# Mutations in a minibinder modelled against a Brevundimonas BLUF domain-containing protein

The starting design was a 77-residue minibinder of three helices, with no reliably predicted placement on its target, a BLUF domain-containing protein from Brevundimonas.

Target sequence: MPAHPSSHDIEDTDMAEQIQQLAFRSEAATASESLSGLLDILSGAQRRNREADLTGAIAVSGARYFQVLEGDEDAIQTTLARIEADPRHQNVEVVARRPVTHRSFGAWSLASPTMLPSLKLQIDLAISACDEDCDYAISLLRSVVMNQHLNGRLLAA

Starting design: SKEEEEEILYYRKAAEFIRDFAREHFGGDDEDVQKLLDLLDAVADDIDDDEEIMEKFERAFLIFNVIADHYYEQLLQ

Structure prediction before any mutation:
């Protein structure tokens, strides 16, 4: 079984705590992060999310990051505080925080979809509009993650 | 189950595809590329690690996407 199936196994009578969904944007503190440095940042975030039962996704566009995190409110707060204190990040800005009934990225501790140029442009525009409508940016990121997963299944068939 | 078998097949075939792409297009002596290739080999070829296959693929896919963006930008310059 995959490491994160639990969000889809909720029983009918489960009155579980609200799942919180947090979206935030930030920037790399160093404009020219090395490949190894970026991999360290993202792999560490993926591991920490798995350990904290958080799910989510990240879009990386140049030095800019857009992340969505989902899970228990206390785990999200701890993770956000750690990111805000991390000298490798700057200009951390929460753009959405809301309760949800389902995880949008439940199969992934941290999904990082392939960012082709046209997709980067769409996501950059959606992130820039987050002050007014962050739901679109989150939904677009989810669609990209899901489409890449679904396309792999079709090729495997 | 049939659904579980389909997911495992997805991860193995996706890993094979990504591995072939990385071998053809990424720098062969890059240490991060070698780590990626080792993970992809494990996902594509290890016979009975079904309970960890999604975790291994998730790690490999993240690394692949970051490296691919790095090389893609260089190709455009």
């Amino acid at each position: 079984m995959p490491a994160h199936p639990s969000s889809h196994d909720i029983e009918d009578t489960d009155m579980a705590e609200q799942i919180q969904q947090l979206a935030f944007r930030s920037e790399a503190a160093t404009a020219s992060e090395s490949l190894s440095g970026l991999l360290d940042i993202l792999s560490g975030a993926q591991r920490r999310n798995r350990e904290a039962d958080l799910t989510g996704a990240i879009a990386v566009s140049g030095a800019r990051y857009f992340q969505v995190l989902e899970g228990d409110e206390d785990a999200i707060q701890t993770t956000l505080a750690r990111i805000e204190a991390d000298p490798r990040h700057q200009n951390v800005e929460v753009v959405a925080r809301r309760p949800v009934t389902h995880r949008s990225f439940g199969a992934w501790s941290l999904a990082s979809p392939t960012m082709l140029p046209s997709l980067k442009l769409q996501i950059d525009l959606a992130i820039s509009a987050c002050d007014e409508d962050c739901d679109y940016a989150i939904s677009l990121l989810r669609s990209v993650v899901m489409n890449q997963h679904l396309n792999g299944r079709l090729l495997a068939a | 189950s049939k659904e579980e078998e389909e997911e495992i097949l997805y991860y193995r075939k996706a890993a094979e595809f990504i591995r072939d792409f990385a071998r053809e297009h990424f720098g062969g002596d890059d240490e991060d590329v070698q780590k990626l290739l080792d993970l992809l080999d494990a996902v594509a070829d290890d016979i009975d690690d079904d309970e960890e296959i999604m975790e291994k693929f998730e790690r490999a896919f993240l690394i692949f996407n970051v490296i691919a963006d790095h090389y893609y930008e260089q190709l455009l310059q």

Nothing was measured in the laboratory; every structure and effect was computed. Each variant was made from, and compared with, the best design so far, called the parent. All mutations were in the binder.

## Variant 1

Under R to F at position 59, the interface was predicted to become weaker. An aromatic ring replaced a positive charge in helix 3, but neither design had a dependable pose, so contacts could not explain the decline.

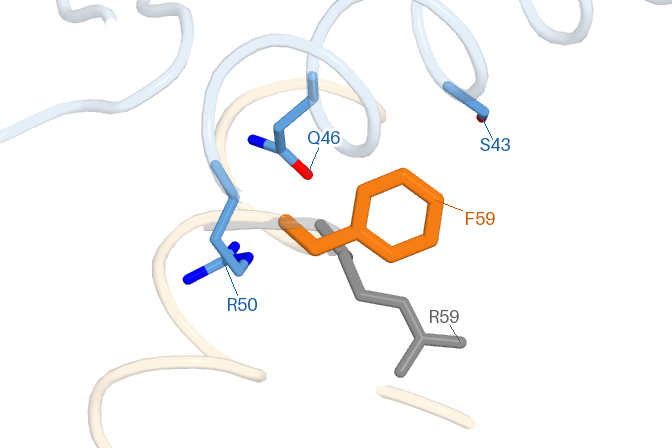
R to F at position 59 near target S43, Q46 and R50, with the old side chain gray, the new one orange and target residues blue. Only one of the repeated predictions is pictured each time, with dashes for its possible hydrogen bonds; the description keeps to bonds found in a majority of the models.

## Variant 2

The computed effect of N to R at position 65 on binding was unfavorable. This longer, charged side chain in helix 3 left the binder's placement unresolved.

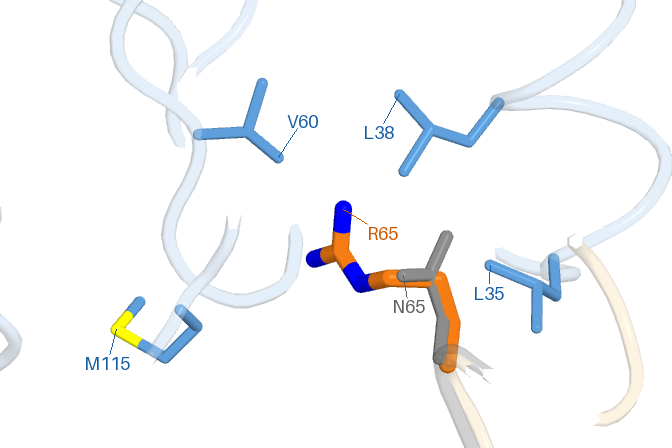
N to R at position 65, superimposed near target L35, L38, V60 and M115.

## Variant 3

With E to W at position 51, E to H at 58 and N to L at 65, predicted binding deteriorated. Helix 3 lost two acids and an amide, no trustworthy pose emerged, and the effects could not be separated.

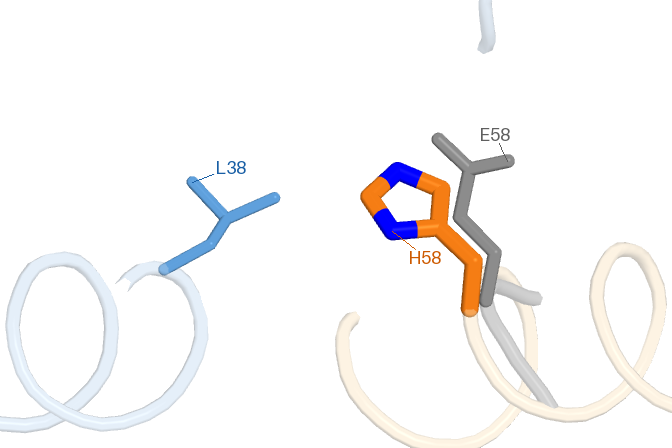
E to H at position 58, superimposed near target L38.

## Variant 4

With E to W at position 58, the binder was expected to grip the target worse. A bulky ring in place of the acid again yielded no interpretable interface, and the starting design remained the parent.

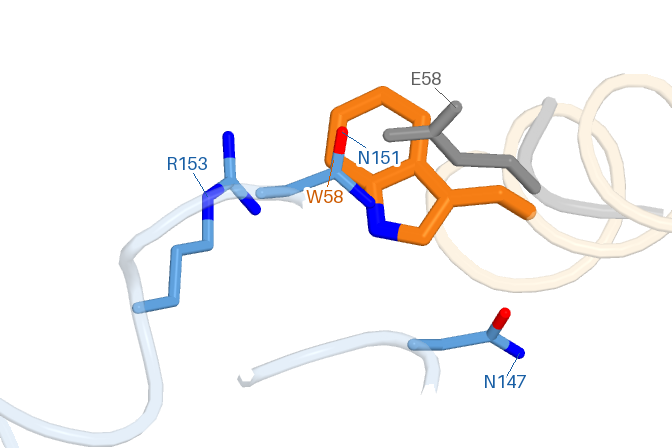
E to W at position 58, superimposed near target N147, N151 and R153.

## Variant 5

For I to R at position 18, the predicted outcome was a large gain of affinity. The binder now had a defined pose, with R18 in helix 1 hydrogen-bonding to the backbone of target Q148 and H149. Isoleucine's side chain cannot donate hydrogen bonds, so arginine plausibly supplied an anchor to exposed carbonyls on this target helix. This variant became the parent.

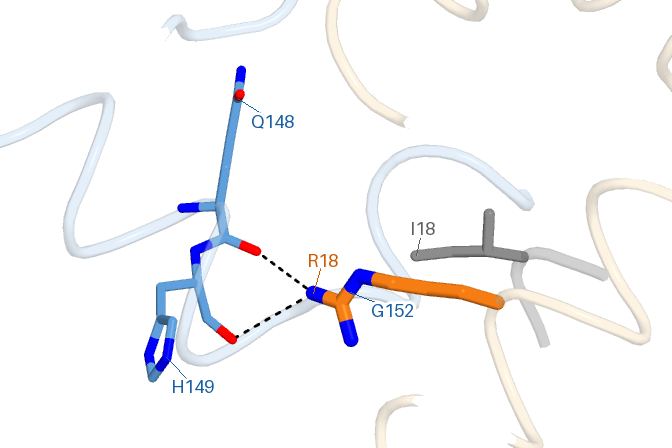
I to R at position 18, with target Q148, H149 and G152.

## Variant 6

Under A to K at position 14, the modelled interface became neither stronger nor weaker. Alanine had made no consistent contact from helix 1, whereas lysine hydrogen-bonded to the backbone of target H149 and L150. However, binder Y10 lost its bond to that H149 backbone and binder D69 stopped packing against target M115, perhaps cancelling the gain. The parent was retained.

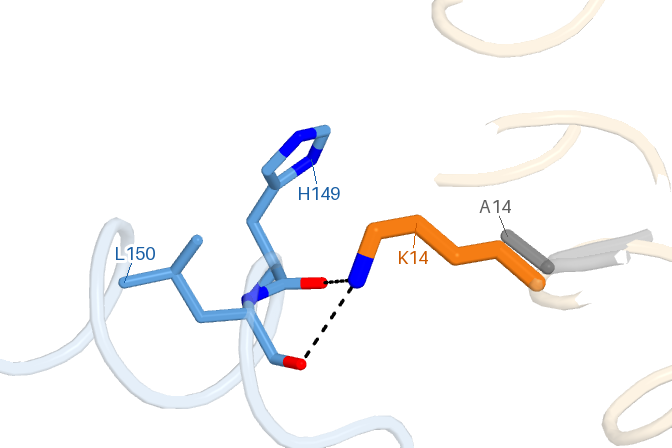
A to K at position 14, with target H149 and L150.

## Variant 7

The computed effect of E to Q at position 58 was strongly unfavorable. Glutamate had formed a salt bridge with target R50 and hydrogen bonds to target loop residues S109 and L110. Glutamine still touched target Q46, W108 and S109 and reached the A107 backbone, but lost the bridge, the L110 bond and some packing. Because the two side chains are similar in size, the negative charge probably mattered.

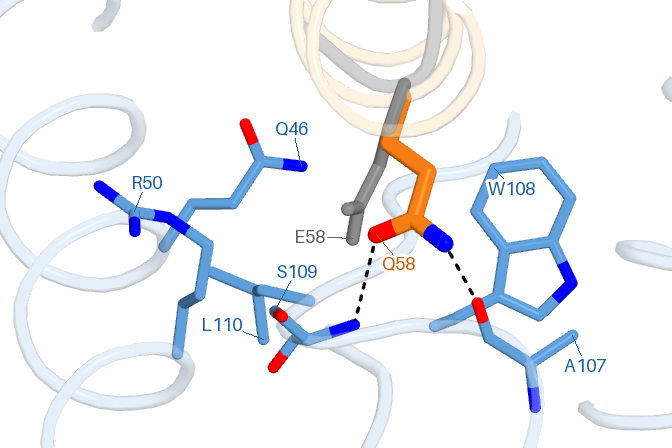
E to Q at position 58, with target Q46, R50 and A107 to L110.

## Variant 8

With Q to E at position 34, R to E at 59 and D to E at 69, predicted binding persisted essentially unchanged. Position 34 stayed out of contact, and 59 still only grazed target Q46 and R50. Binder E69 kept its predecessor's contacts with target M115 and added a salt bridge to target K120, but packing against target T114 was lost, as was that of binder L76 against target P117. The parent stood.

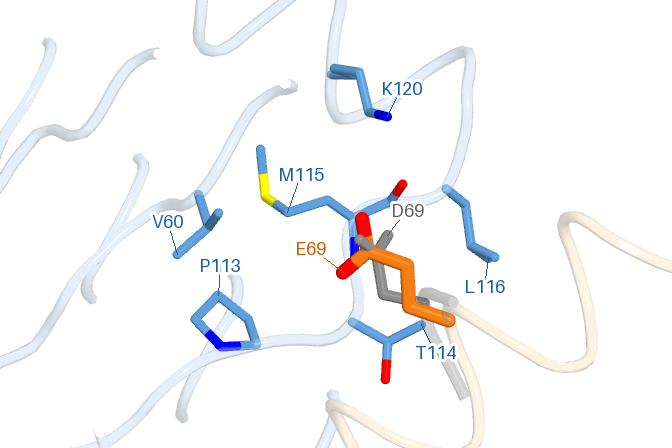
D to E at position 69, with target P113 to L116 and K120.

## Variant 9

With A to K at position 14, R to E at 59 and D to E at 69, the binder was expected to grip the target better. Unlike alanine, binder K14 lay against target L150 and hydrogen-bonded to its backbone. Binder E69 held target M115 but released T114, while E59 remained peripheral, possibly easing repulsion from target R50. Binder Y10, E58 and L76 lost contacts with target H149, S109 and P117, respectively.

Each mutation had appeared in a neutral variant, so none could be credited alone. All three were carried forward in the new parent.

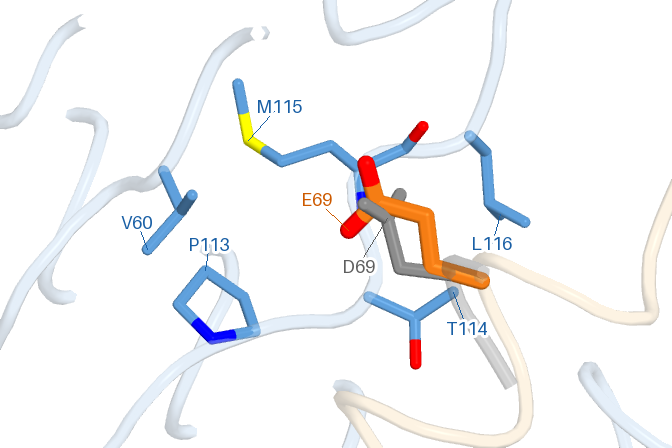
D to E at position 69, with target V60 and P113 to L116.

## Variant 10

For E to K at position 58, the predicted outcome was a large loss of affinity. The binder no longer settled into a reliable pose. Lysine would bring a positive charge to target R50, presumably turning a salt bridge into repulsion.

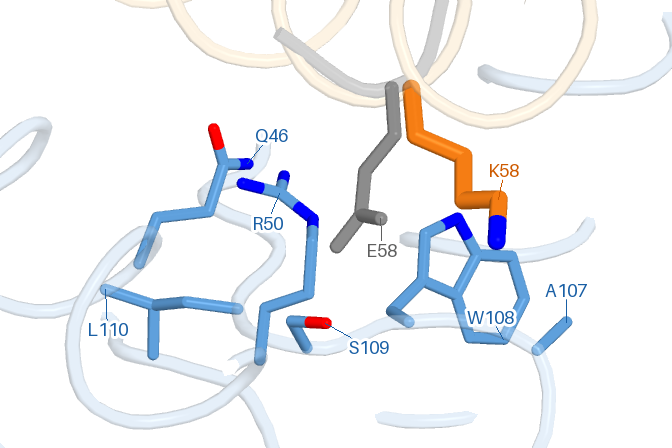
E to K at position 58, superimposed near target Q46, R50 and A107 to L110.

## Variant 11

Under R to Y at position 18, F to K at 61 and E to S at 69, the interface was predicted to become much weaker. The original residues had bonded to the target Q148 backbone, rested against target Q148 and H149, and held target M115, respectively. The pose became uncertain, and any of these changes could have contributed.

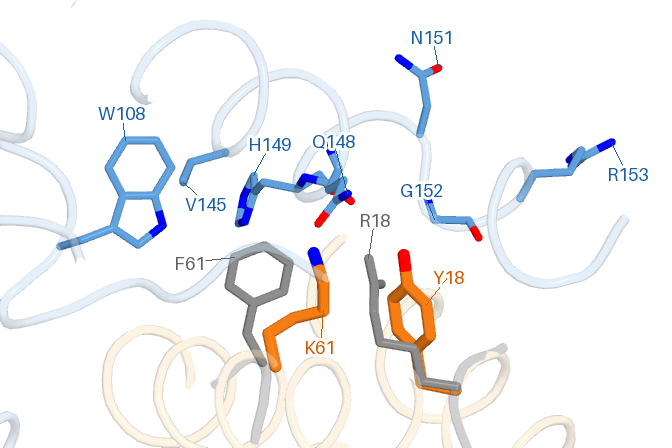
R to Y at position 18 and F to K at 61, superimposed near target W108, Q148 and H149.

## Variant 12

The computed effect of D to N at position 32, E to Q at 58 and F to L at 64 was strongly unfavorable. In the parent, binder D32 in helix 2 contacted target S36 and L39, and binder F64 met target L155. No dependable pose remained. Neutralizing position 58 had already been damaging alone, so the other mutations could not be judged.

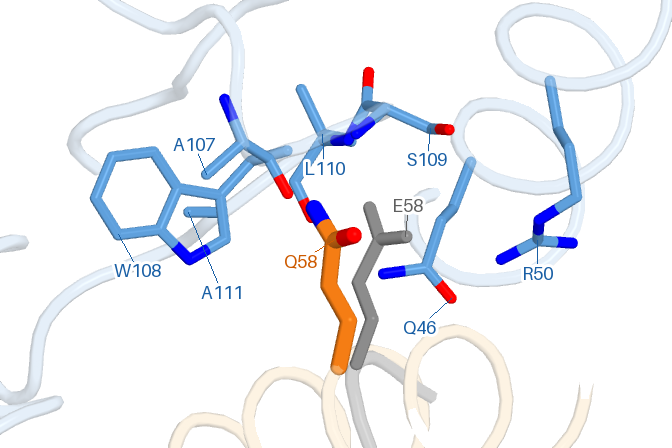
E to Q at position 58, superimposed near target Q46, R50 and A107 to A111.

## Variant 13

With Y to H at position 10, D to G at 32 and F to L at 61, predicted binding deteriorated sharply. Binder Y10 had only brushed the target, making the lost hydrogen bond to target S36 or the missing ring against target Q148 and H149 likelier causes. The pose was too uncertain to distinguish them.

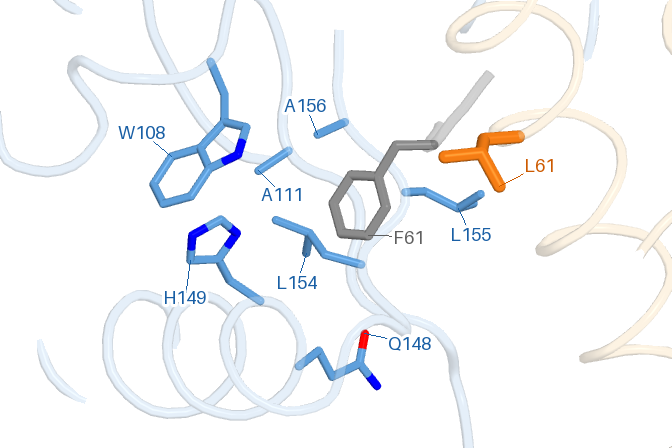
F to L at position 61, with target W108, Q148, H149 and L155.

## Variant 14

With F to W at position 61, the binder was expected to grip the target far worse. Phenylalanine had fitted against target Q148 and H149, whereas tryptophan gave no settled pose. Aromatic character was apparently insufficient, and the larger ring may not have fitted.

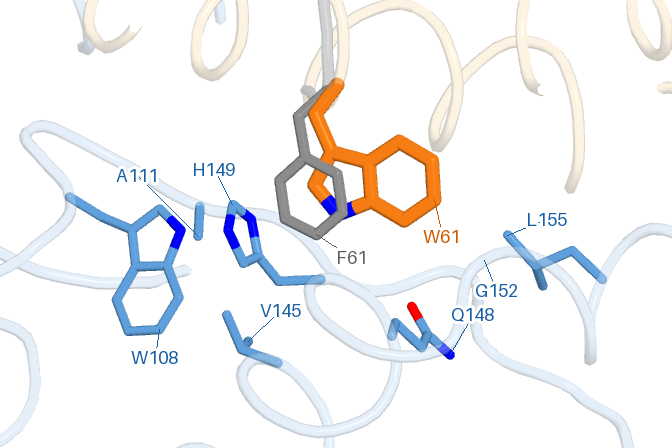
F to W at position 61, superimposed near target W108, V145, Q148 and H149.

## Variant 15

For I to K at position 63, the predicted outcome was a large loss of affinity. Isoleucine had packed against target L39, and with lysine the placement became unreliable. A charge was probably poorly tolerated on this hydrophobic patch.

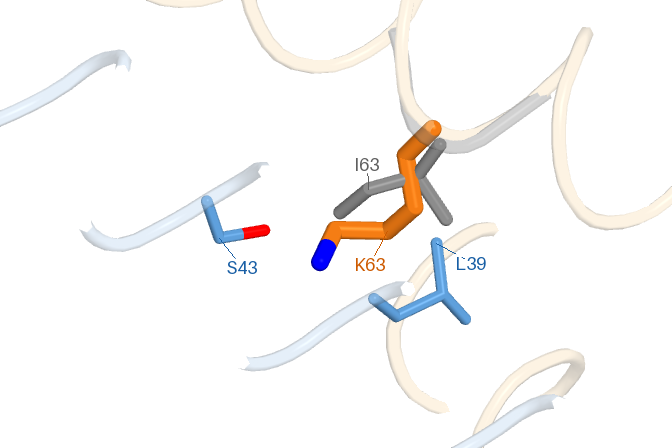
I to K at position 63, superimposed near target L39 and S43.

## Variant 16

Under F to Y at position 17, L to F at 62 and H to D at 70, the modelled interface became much weaker. Binder F17 had covered target G152, R153 and A156; binder L62 had nestled among target L42, Q46, L110 and S112; and binder H70 had touched target L35. Added bulk or polarity might explain the loss of a defined pose, but no mutation was isolated.

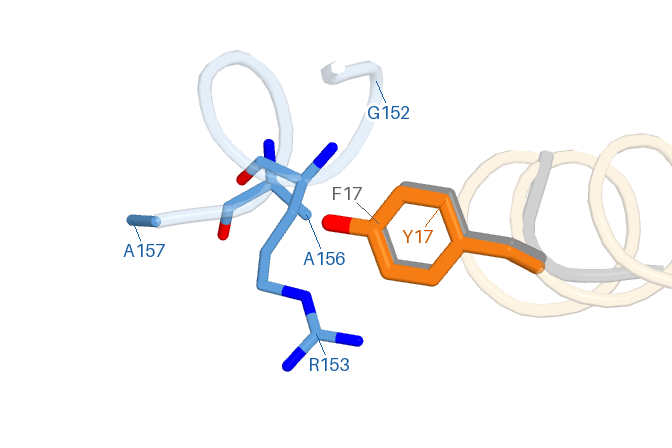
F to Y at position 17, superimposed near target G152, R153, A156 and A157.

## Variant 17

The computed effect of F to V at position 21 was strongly unfavorable. The ring had extended from helix 1 to target L155 and A156, and no reliable pose survived its removal. Valine was probably too short, and it also suits helices poorly.

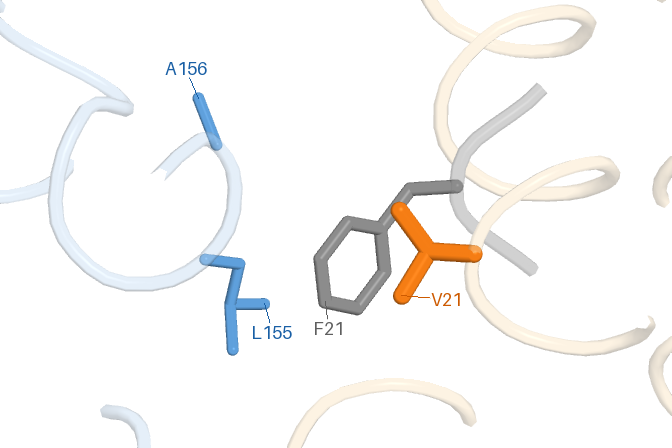
F to V at position 21, with target L155 and A156.

## Variant 18

With K to F at position 14, E to H at 58 and A to T at 68, predicted binding deteriorated greatly. Binder F14 gave up target L150 and merely grazed A156. Binder H58 kept only a backbone hydrogen bond to target Q46, losing R50 and the loop. Binder F17, R18 and F21 also lost contacts. New ones, including binder T68 against target T114 and binder Y10 against target R153, apparently did not compensate.

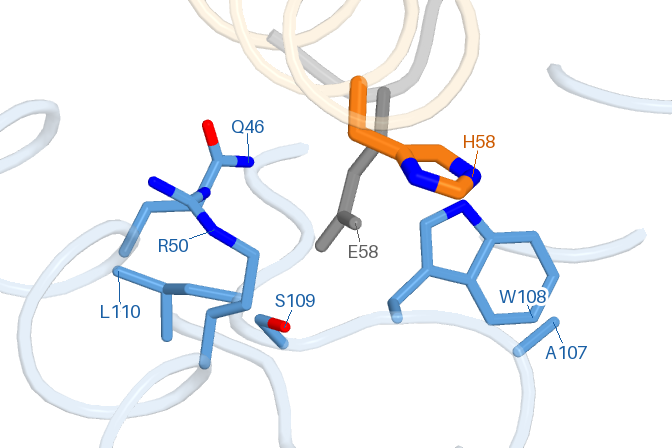
E to H at position 58, with target Q46, R50 and A107 to L110.

## Variant 19

With F to I at position 21, E to D at 59 and I to Q at 63, the binder was expected to grip the target far worse. Its placement was again uncertain. Position 59 had been marginal, so disturbed hydrophobic packing against target L155, A156 and L39 seemed the likelier cause, consistent with variants 15 and 17.

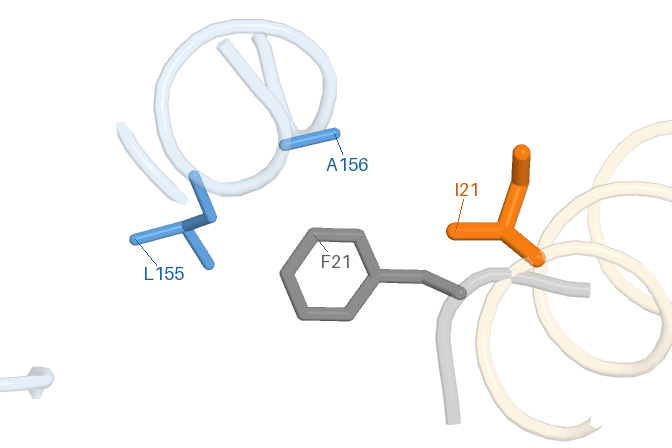
F to I at position 21, superimposed near target L155 and A156.

## The best design and the target's preferences

Variant 9 was the best overall, carrying K14, R18, E59 and E69. It had a well-defined modelled interface and was predicted to bind far better than the starting design.

Final design: SKEEEEEILYYRKKAEFRRDFAREHFGGDDEDVQKLLDLLDAVADDIDDDEEIMEKFEEAFLIFNVIAEHYYEQLLQ

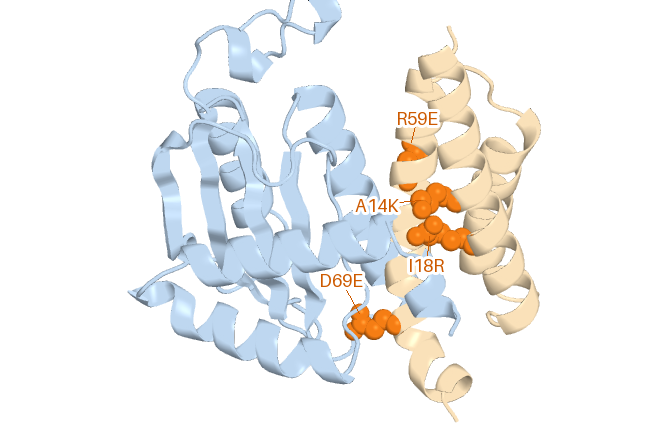
The final complex, with the target pale blue, the binder pale orange and side chains differing from the start as orange spheres.

The predictions favored hydrogen-bond donors on helix 1 facing the target backbone around Q148 to L150: chiefly binder R18, with K14 helping only as part of a combination. They also favored glutamate at binder position 58, pairing with target R50 and bonding to the S109–L110 loop. Binder N65 and E69 extended the hydrogen bonding along target S112 to M115, although their individual contributions were not established.

Around these polar anchors, the predictions favored closely fitted nonpolar side chains: binder F21 against target L155 and A156, F61 against target Q148 and H149, and I63 against target L39. Binder F17, L62 and F64 added packing but were changed only in combinations. The clearest changes to avoid were neutralizing or reversing the charge at binder position 58, shrinking the side chain at 21, enlarging the ring at 61 and placing a charge at 63.